Researcher: The target is an ABC transporter: MSTEPSADATNESETNGTRTNESEPDRSTTAEREGETTSDAYGPDDGLLVLQNVTKRFGGLTAVDDLSFAVEEGEILGFIGPNGAGKSTTFNCVTGVYPPTAGTVHYDGEDVTGTAAHGMVKRGLARTFQSFRPLEDRSVIDNVALALTPDKLFSLSGFRGGLRERARAICKRVGLGDRMELSPSELPHAGLLRLELARALATDPDLLLIDEPFAGLSGGEVEDVSGLLTDLRDEGLTLVVVDHNMRGLLSLIDRAIVIRFGSKLASGTPEEIRANEEVQKAYLGGGL

The starting minibinder is: DEEEFLQNELEKLADMYLDIVDDDDEELTKEFIRRAKKLRKRLLDILDDFDPEDDEELYVFYYDMYTLIERIYEDFIEEEEEE

In silico complex, binder last:
Amino acid sequence: MSTEPSADATNESETNGTRTNESEPDRSTTAEREGETTSDAYGPDDGLLVLQNVTKRFGGLTAVDDLSFAVEEGEILGFIGPNGAGKSTTFNCVTGVYPPTAGTVHYDGEDVTGTAAHGMVKRGLARTFQSFRPLEDRSVIDNVALALTPDKLFSLSGFRGGLRERARAICKRVGLGDRMELSPSELPHAGLLRLELARALATDPDLLLIDEPFAGLSGGEVEDVSGLLTDLRDEGLTLVVVDHNMRGLLSLIDRAIVIRFGSKLASGTPEEIRANEEVQKAYLGGGL
Amino acid sequence: DEEEFLQNELEKLADMYLDIVDDDDEELTKEFIRRAKKLRKRLLDILDDFDPEDDEELYVFYYDMYTLIERIYEDFIEEEEEE
């Protein structure tokens, strides 16, 4: 704490430039303001992904409002809220579609605030695609190959088959091994989700953001996809999953962040979220 | 319209990329680089002029296209930037 820092505007080269304060040491009457309400003080190293006071405004609309949370390595974090609560906007800020209006984003300890999507993919952050559809006149395996990072393929004349061989392994990992030569339009709905996961995995991510994996799935399909996601996490992948199917999501995740109107409403384990009266009111009333 | 034209061009470039990876074709590679550069520049110009407040869904559509072309184009320039 420490105000003192009032100290400062001095460009005094003779005395030790920036040091000390006055006073002030660090002391701070600011301690009591911070005890005012927040327990969300996050530092850059508090997780693989850390958001600190992130706000995104579109004109007069505040879509995300002072949002802070961390994602720990190796967990499945659920990001829960009704439509319009700020989920997609948060993902867009994190993945570099557009910068936040205020606040910071740290990834693996590095300040990546405002880093474009290409730069985030290079750092190991992937997201399932929302708008770009697979190439329907190319096979499933070809669609996965487009997302792969080449190793030395183009540097060596005559080298062949490397991207497709790597793509085959990923297709098998997501359960598409028997369907690699089909077109995407020949896949059932759950198969299209697996293809989206395969394309995201092709970038070799450390963190994968998944948007509504349970949408349109039967209960048995939800279990199958949940098993796949759990296997991926057990292999070392960190996951953030957005879905409004609370029952399915709470059965999958290690921890949740619940948002409403762009702000964090609650966080905790699935058991804590199920017991949270504010969350129950928000979901029982359909966002009353 | 421009959305359809750009999507078709991206699909053609993706097909060329996959063919180049399999069959080291110098002439096809040269054509790919020229067209990829042009498409990449056009998408950047669109995104620079586009306010996501006007139509976020369309903005993300162009941005996803840009991300894909940047990804496959990078394979042809990354070795030159590595010093």

Modeller: All structures and binding effects here are computed, not measured.

Researcher: Binder Ala14, in helix 1, rests on target Leu146, while loop residue Glu53 touches target Phe58 and Gly59. Does A14D+E53V weaken binding?

Modeller: Yes, it is predicted to. No reliable pose emerges, though placing a charge against leucine may be costly.

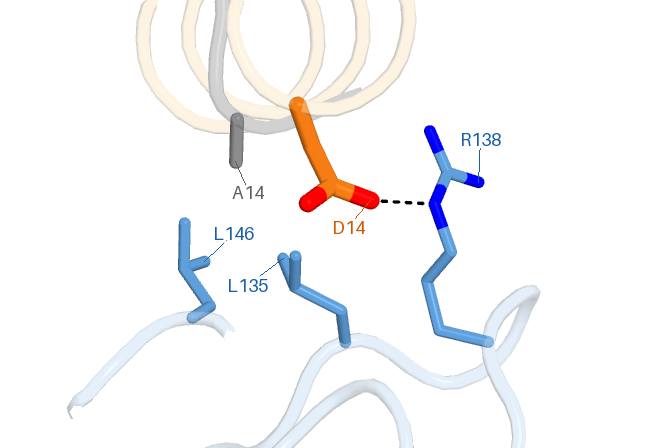
A14D near target Leu135, Arg138 and Leu146, with the old side chain gray, the new orange and target residues blue. These views use one predicted model apiece and draw its polar contacts as dashes; the description keeps to bonds found in a majority of the models.

Researcher: Briefly: E57P+E79D and binding? In helix 3, Glu57 has no lasting contact and Glu79 grazes target Ser155.

Modeller: Essentially no predicted effect, so the parent sequence stays. Neither replacement holds the target, which may explain it.

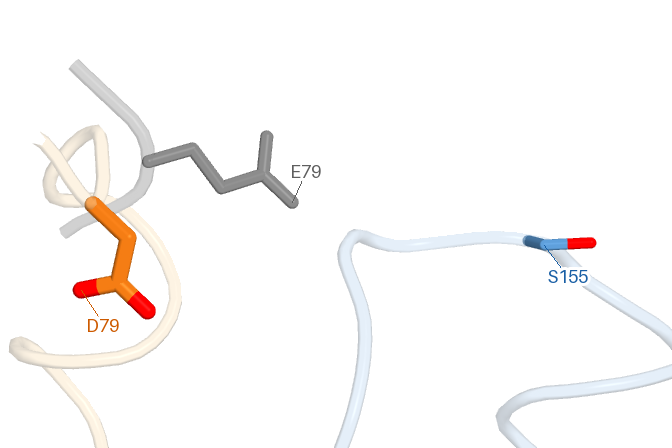
E79D near target Ser155.

Researcher: Is the E53Q+D75A variant predicted to be the better binder? It changes Glu53 again, plus Asp75 in helix 3, which meets target Pro150 and Phe154.

Modeller: Yes, predicted better, and it becomes the parent sequence. Gln53 keeps target Phe58, and Ala75 keeps Pro150. Removing charges beside these nonpolar residues may help.

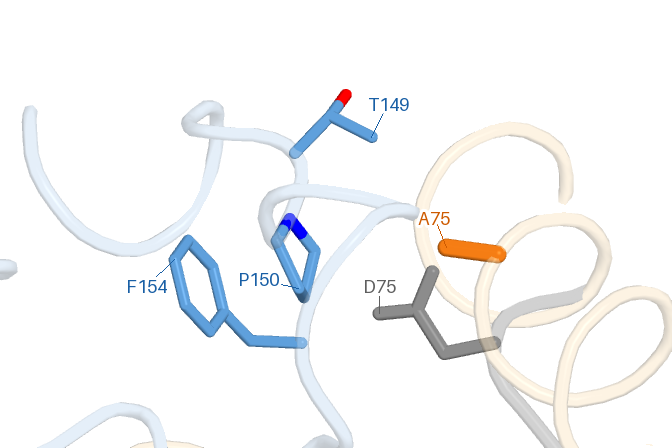
D75A near target Thr149, Pro150 and Phe154.

Researcher: Does L68R+E70G+E74S weaken binding? These helix 3 positions touch target Leu146, His118 and Lys122, respectively.

Modeller: Yes, in the prediction. Arg68 sits near target Arg199, suggesting repulsion, Gly70 hardly reaches His118, and Ser74 loses a salt bridge to Lys122.

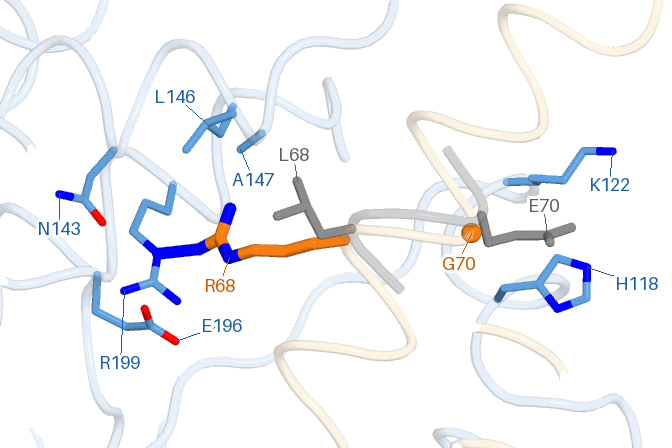
L68R+E70G near target His118, Leu146 and Arg199.

Researcher: Briefly: L18F+E57K+F76D and binding? Leu18 in helix 1 contacts target Arg138 and Leu146. In helix 3, Glu57 now meets target Ser131, and Phe76 has no stable partner.

Modeller: Little predicted change, so it is not kept. The binder shifts, and Phe18 adds target Asp142 and Ala145, but binder Glu74 loses its salt bridge. Gains and losses may cancel.

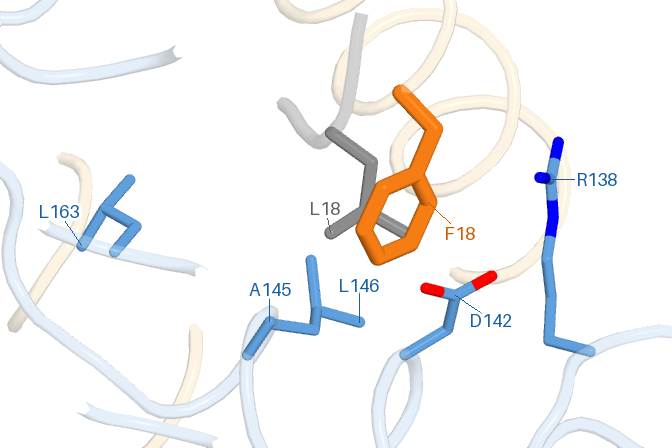
L18F near target Arg138, Asp142, Ala145 and Leu146.

Researcher: Is E11K+L18F+V60W predicted to bind better? Besides Leu18, it changes Glu11 in helix 1, beside target Leu135 and Asp137, and Val60 in helix 3, against target Phe129.

Modeller: Yes, predicted better, and all three carry forward. Lys11 turns a like-charge pairing with target Asp137 into a salt bridge. Phe18 again spreads its contacts, and the large Trp60 ring adds target Val97 and Arg127. Charge matching and fuller packing probably help, but no mutation is isolated.

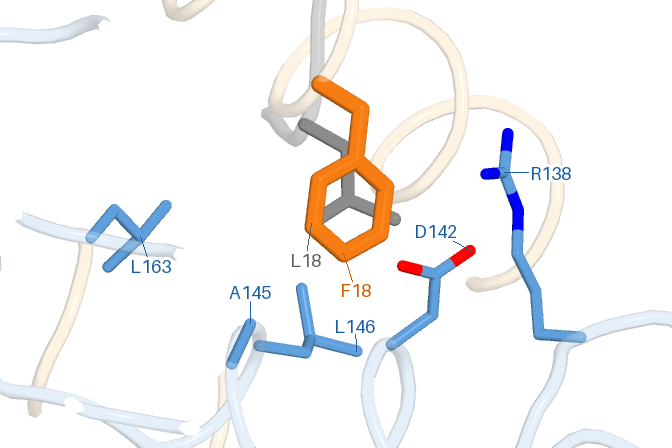
L18F beside target Arg138, Asp142, Ala145 and Leu146.

Researcher: Does L68Q+I72V+E79Q+E83K weaken binding? Leu68 touches target Leu146, Ala147 and Arg199, and its helix neighbor Ile72 shares Leu146. Glu79 grazes target Ser155, and terminal Glu83 is free.

Modeller: Yes, predicted binding weakens. Gln79 gains target Phe154, but Gln68 and Val72 scarcely reach Leu146. Polar or shorter side chains probably cover that leucine poorly.

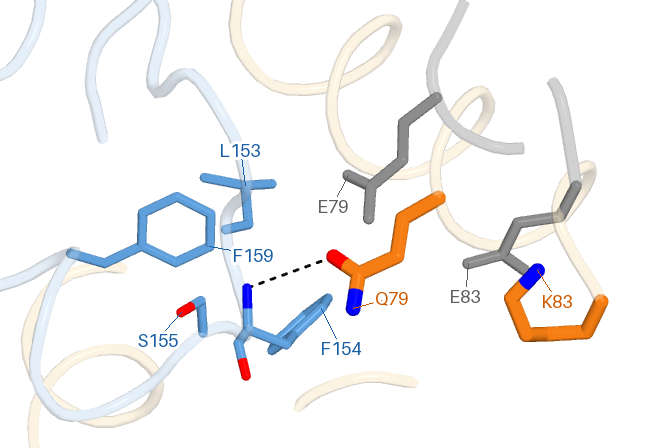
E79Q+E83K with target Leu153, Phe154 and Ser155.

Researcher: Briefly: Y63V+E70D and binding? In helix 3, Tyr63 lies against target Ala117, Val121 and Phe129, while Glu70 skims Val121 and Lys122.

Modeller: A predicted improvement, and both are kept. Val63 retains only target Ala117, but Asp70 forms a salt bridge with Lys122, which may outweigh the lost packing.

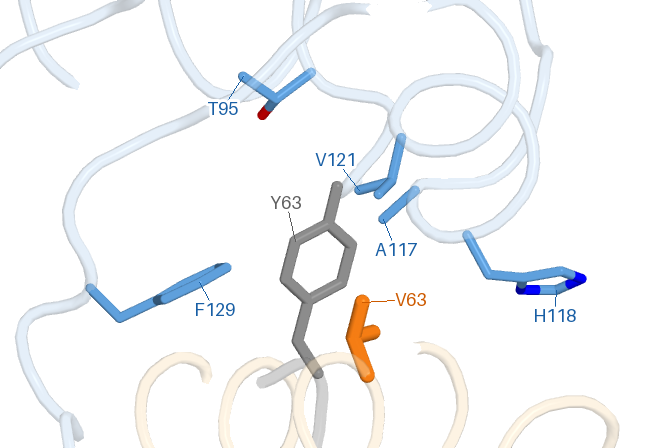
Y63V near target Ala117, Val121 and Phe129.

Researcher: Is the Y17F+D64S+E79A variant predicted to bind better? Tyr17 in helix 1 contacts target Leu146, Phe159 and Leu163. Asp64 in helix 3 touches target Phe129 and pairs with Arg199, while Glu79 brushes target Leu153.

Modeller: Yes, predicted better, making it the parent sequence. Phe17 keeps the same nonpolar partners, which may prefer a ring without a hydroxyl. Ser64 hydrogen-bonds to the backbone of target Phe132, and Ala79 meets target Leu156. Any of these could contribute.

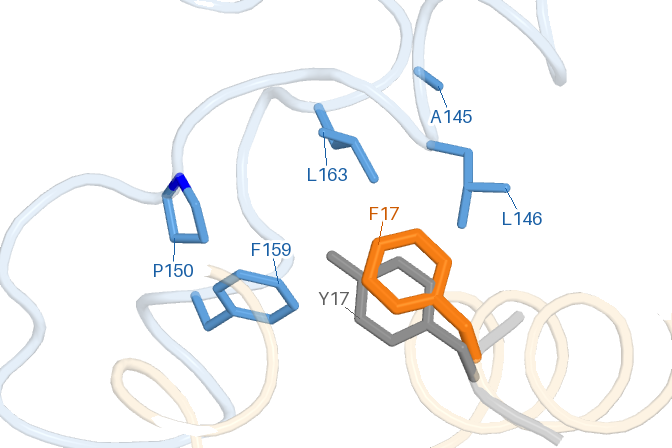
Y17F near target Leu146, Phe159 and Leu163.

Researcher: Does E4D+F61M+E82N weaken binding? Glu4 in helix 1 has no regular partner. In helix 3, Phe61 rests on target Phe132 and Glu82 grazes target Leu153.

Modeller: No, predicted binding looks unaffected, and the parent sequence stays. Met61 keeps target Phe132, suggesting another hydrophobic side chain can serve. Asp4 and Asn82 make no lasting contact.

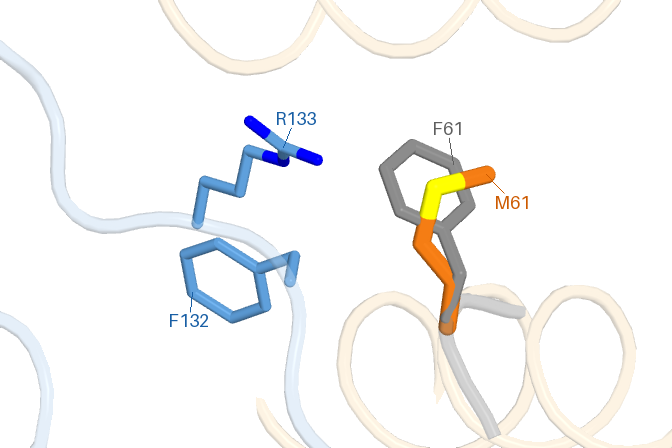
F61M near target Phe132 and Arg133.

Researcher: Briefly: D24E+P52R+W60F+F76L and binding? In the loops, Asp24 brushes target Arg160 and Pro52 meets Val97. Trp60 contacts target Thr95, Val97, Ala117, Arg127 and Gln130, and Phe76 now touches target Leu156.

Modeller: It is predicted to impair binding greatly. Glu24 gains a salt bridge to target Arg160, but Arg52 disengages, and Phe60 and Leu76 make only glancing contacts. Lost packing, perhaps especially the tryptophan's, is the likely cause.

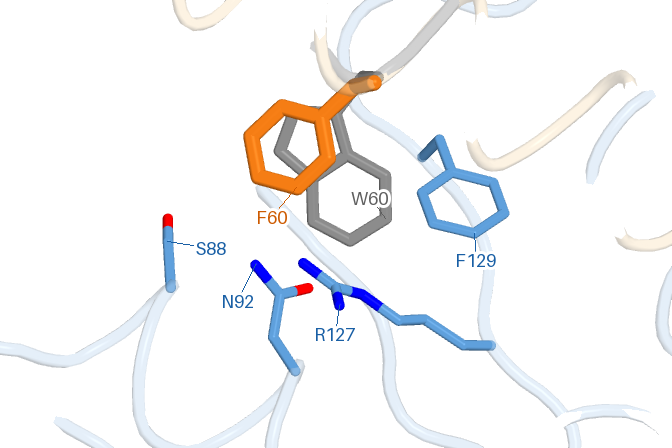
W60F near target Asn92, Arg127 and Phe129, with the old binder overlaid on the new pose.

Researcher: Is T29I+T67S+I77V+E83Q predicted to bind better? Thr29 in helix 2 touches target Leu156, and Thr67 in helix 3 meets target His118 and Val121. Binder Ile77 and Glu83 lack steady partners.

Modeller: Yes, predicted better, and all are kept. Ile29 only grazes target Leu156, Ser67 keeps just Val121, and the others remain free, which doesn't explain the gain. It may be indirect: binder Glu56 gains a hydrogen bond to target Tyr98, and Trp60 reaches Val121.

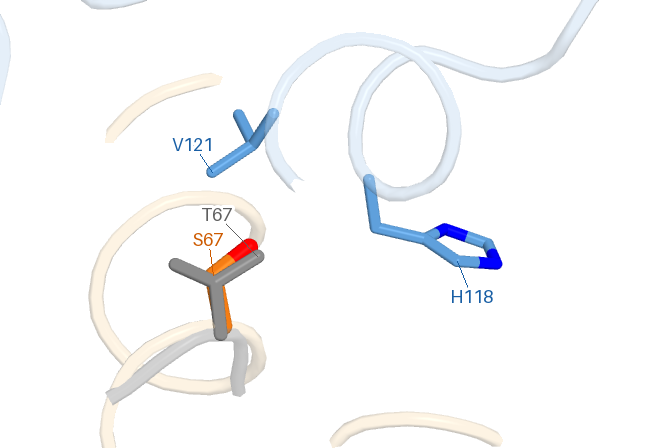
T67S near target His118 and Val121.

Researcher: Does E56Q+M65W+Y66A+F76K weaken binding? In helix 3, Glu56 hydrogen-bonds to target Asn92 and Tyr98. The others touch target Phe132, His118 and Leu156, respectively.

Modeller: Yes, predicted binding is far weaker. The binder shifts: Gln56 trades its hydrogen bonds for contact with target Phe129, Trp65 moves to Leu146, Ala66 keeps His118, and Lys76 detaches. Helix 1 also loses its bonds to target Arg133. Added bulk and lost anchors may together displace the binder.

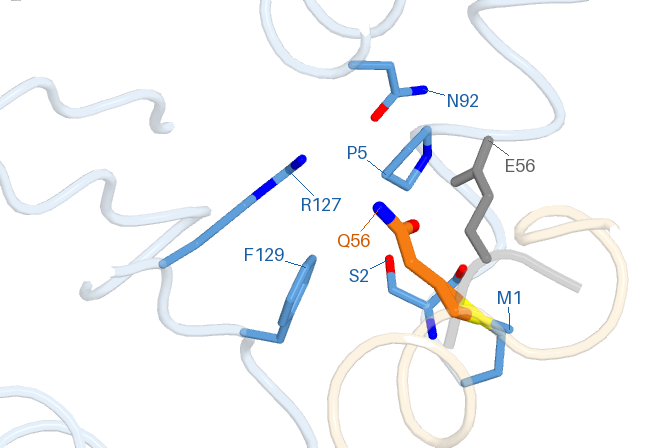
E56Q near target Asn92, Arg127 and Phe129, with the old binder overlaid on the new pose.

Researcher: Briefly: A14K+F61Q+E78I and binding? Ala14 and Phe61 rest on target Leu146 and Phe132, respectively. Glu78 in helix 3 skims target Lys152 and Leu153.

Modeller: A large predicted loss. Ile78 meets target Lys152, but Lys14 lies among target Phe132, Leu135 and Leu146, Gln61 leaves Phe132, and the bonds to target Arg133 disappear. As with A14D, charge probably suits this nonpolar patch poorly, though neither mutation appears alone.

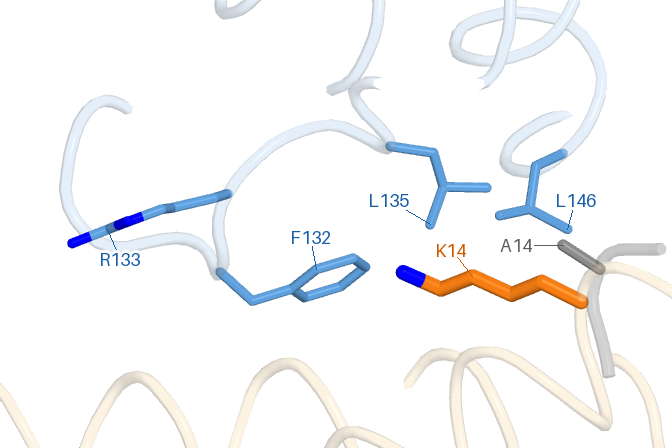
A14K near target Phe132, Leu135 and Leu146.

Researcher: Which design is best overall?

Modeller: The one completed by T29I+T67S+I77V+E83Q, with a confidently modelled interface and far better predicted binding than the start: DEEEFLQNELKKLADMFFDIVDDDDEELIKEFIRRAKKLRKRLLDILDDFDPQDDEELYWFYVSMYSLIDRIYEAFVEAEEEQ

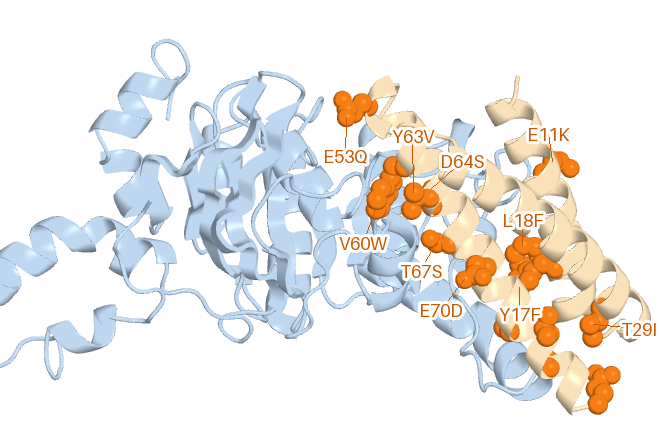
The final complex, with the target pale blue, the binder pale orange and side chains differing from the start as orange spheres.

Researcher: What does this target want from a binder?

Modeller: The predictions favor hydrophobic coverage from helices 1 and 3, although grouped mutations leave individual credit uncertain. Around target Phe132 and Leu146, that means a small Ala14, aromatic Phe17 and Phe18, and nonpolar side chains at 61, 65, 68 and 72. Bulky Trp60 covers the surface around target Val97, and Phe76 covers Leu156.

They also favor matched polar partners: binder Lys11 with target Asp137, Asp70 with target Lys122, Glu56 with target Asn92 and Tyr98, Ser64 with the Phe132 backbone, and Glu4 and Gln7 with target Arg133. They argue against charge at 14, polar residues at 68, a smaller ring at 60, and combinations that disrupt those polar anchors.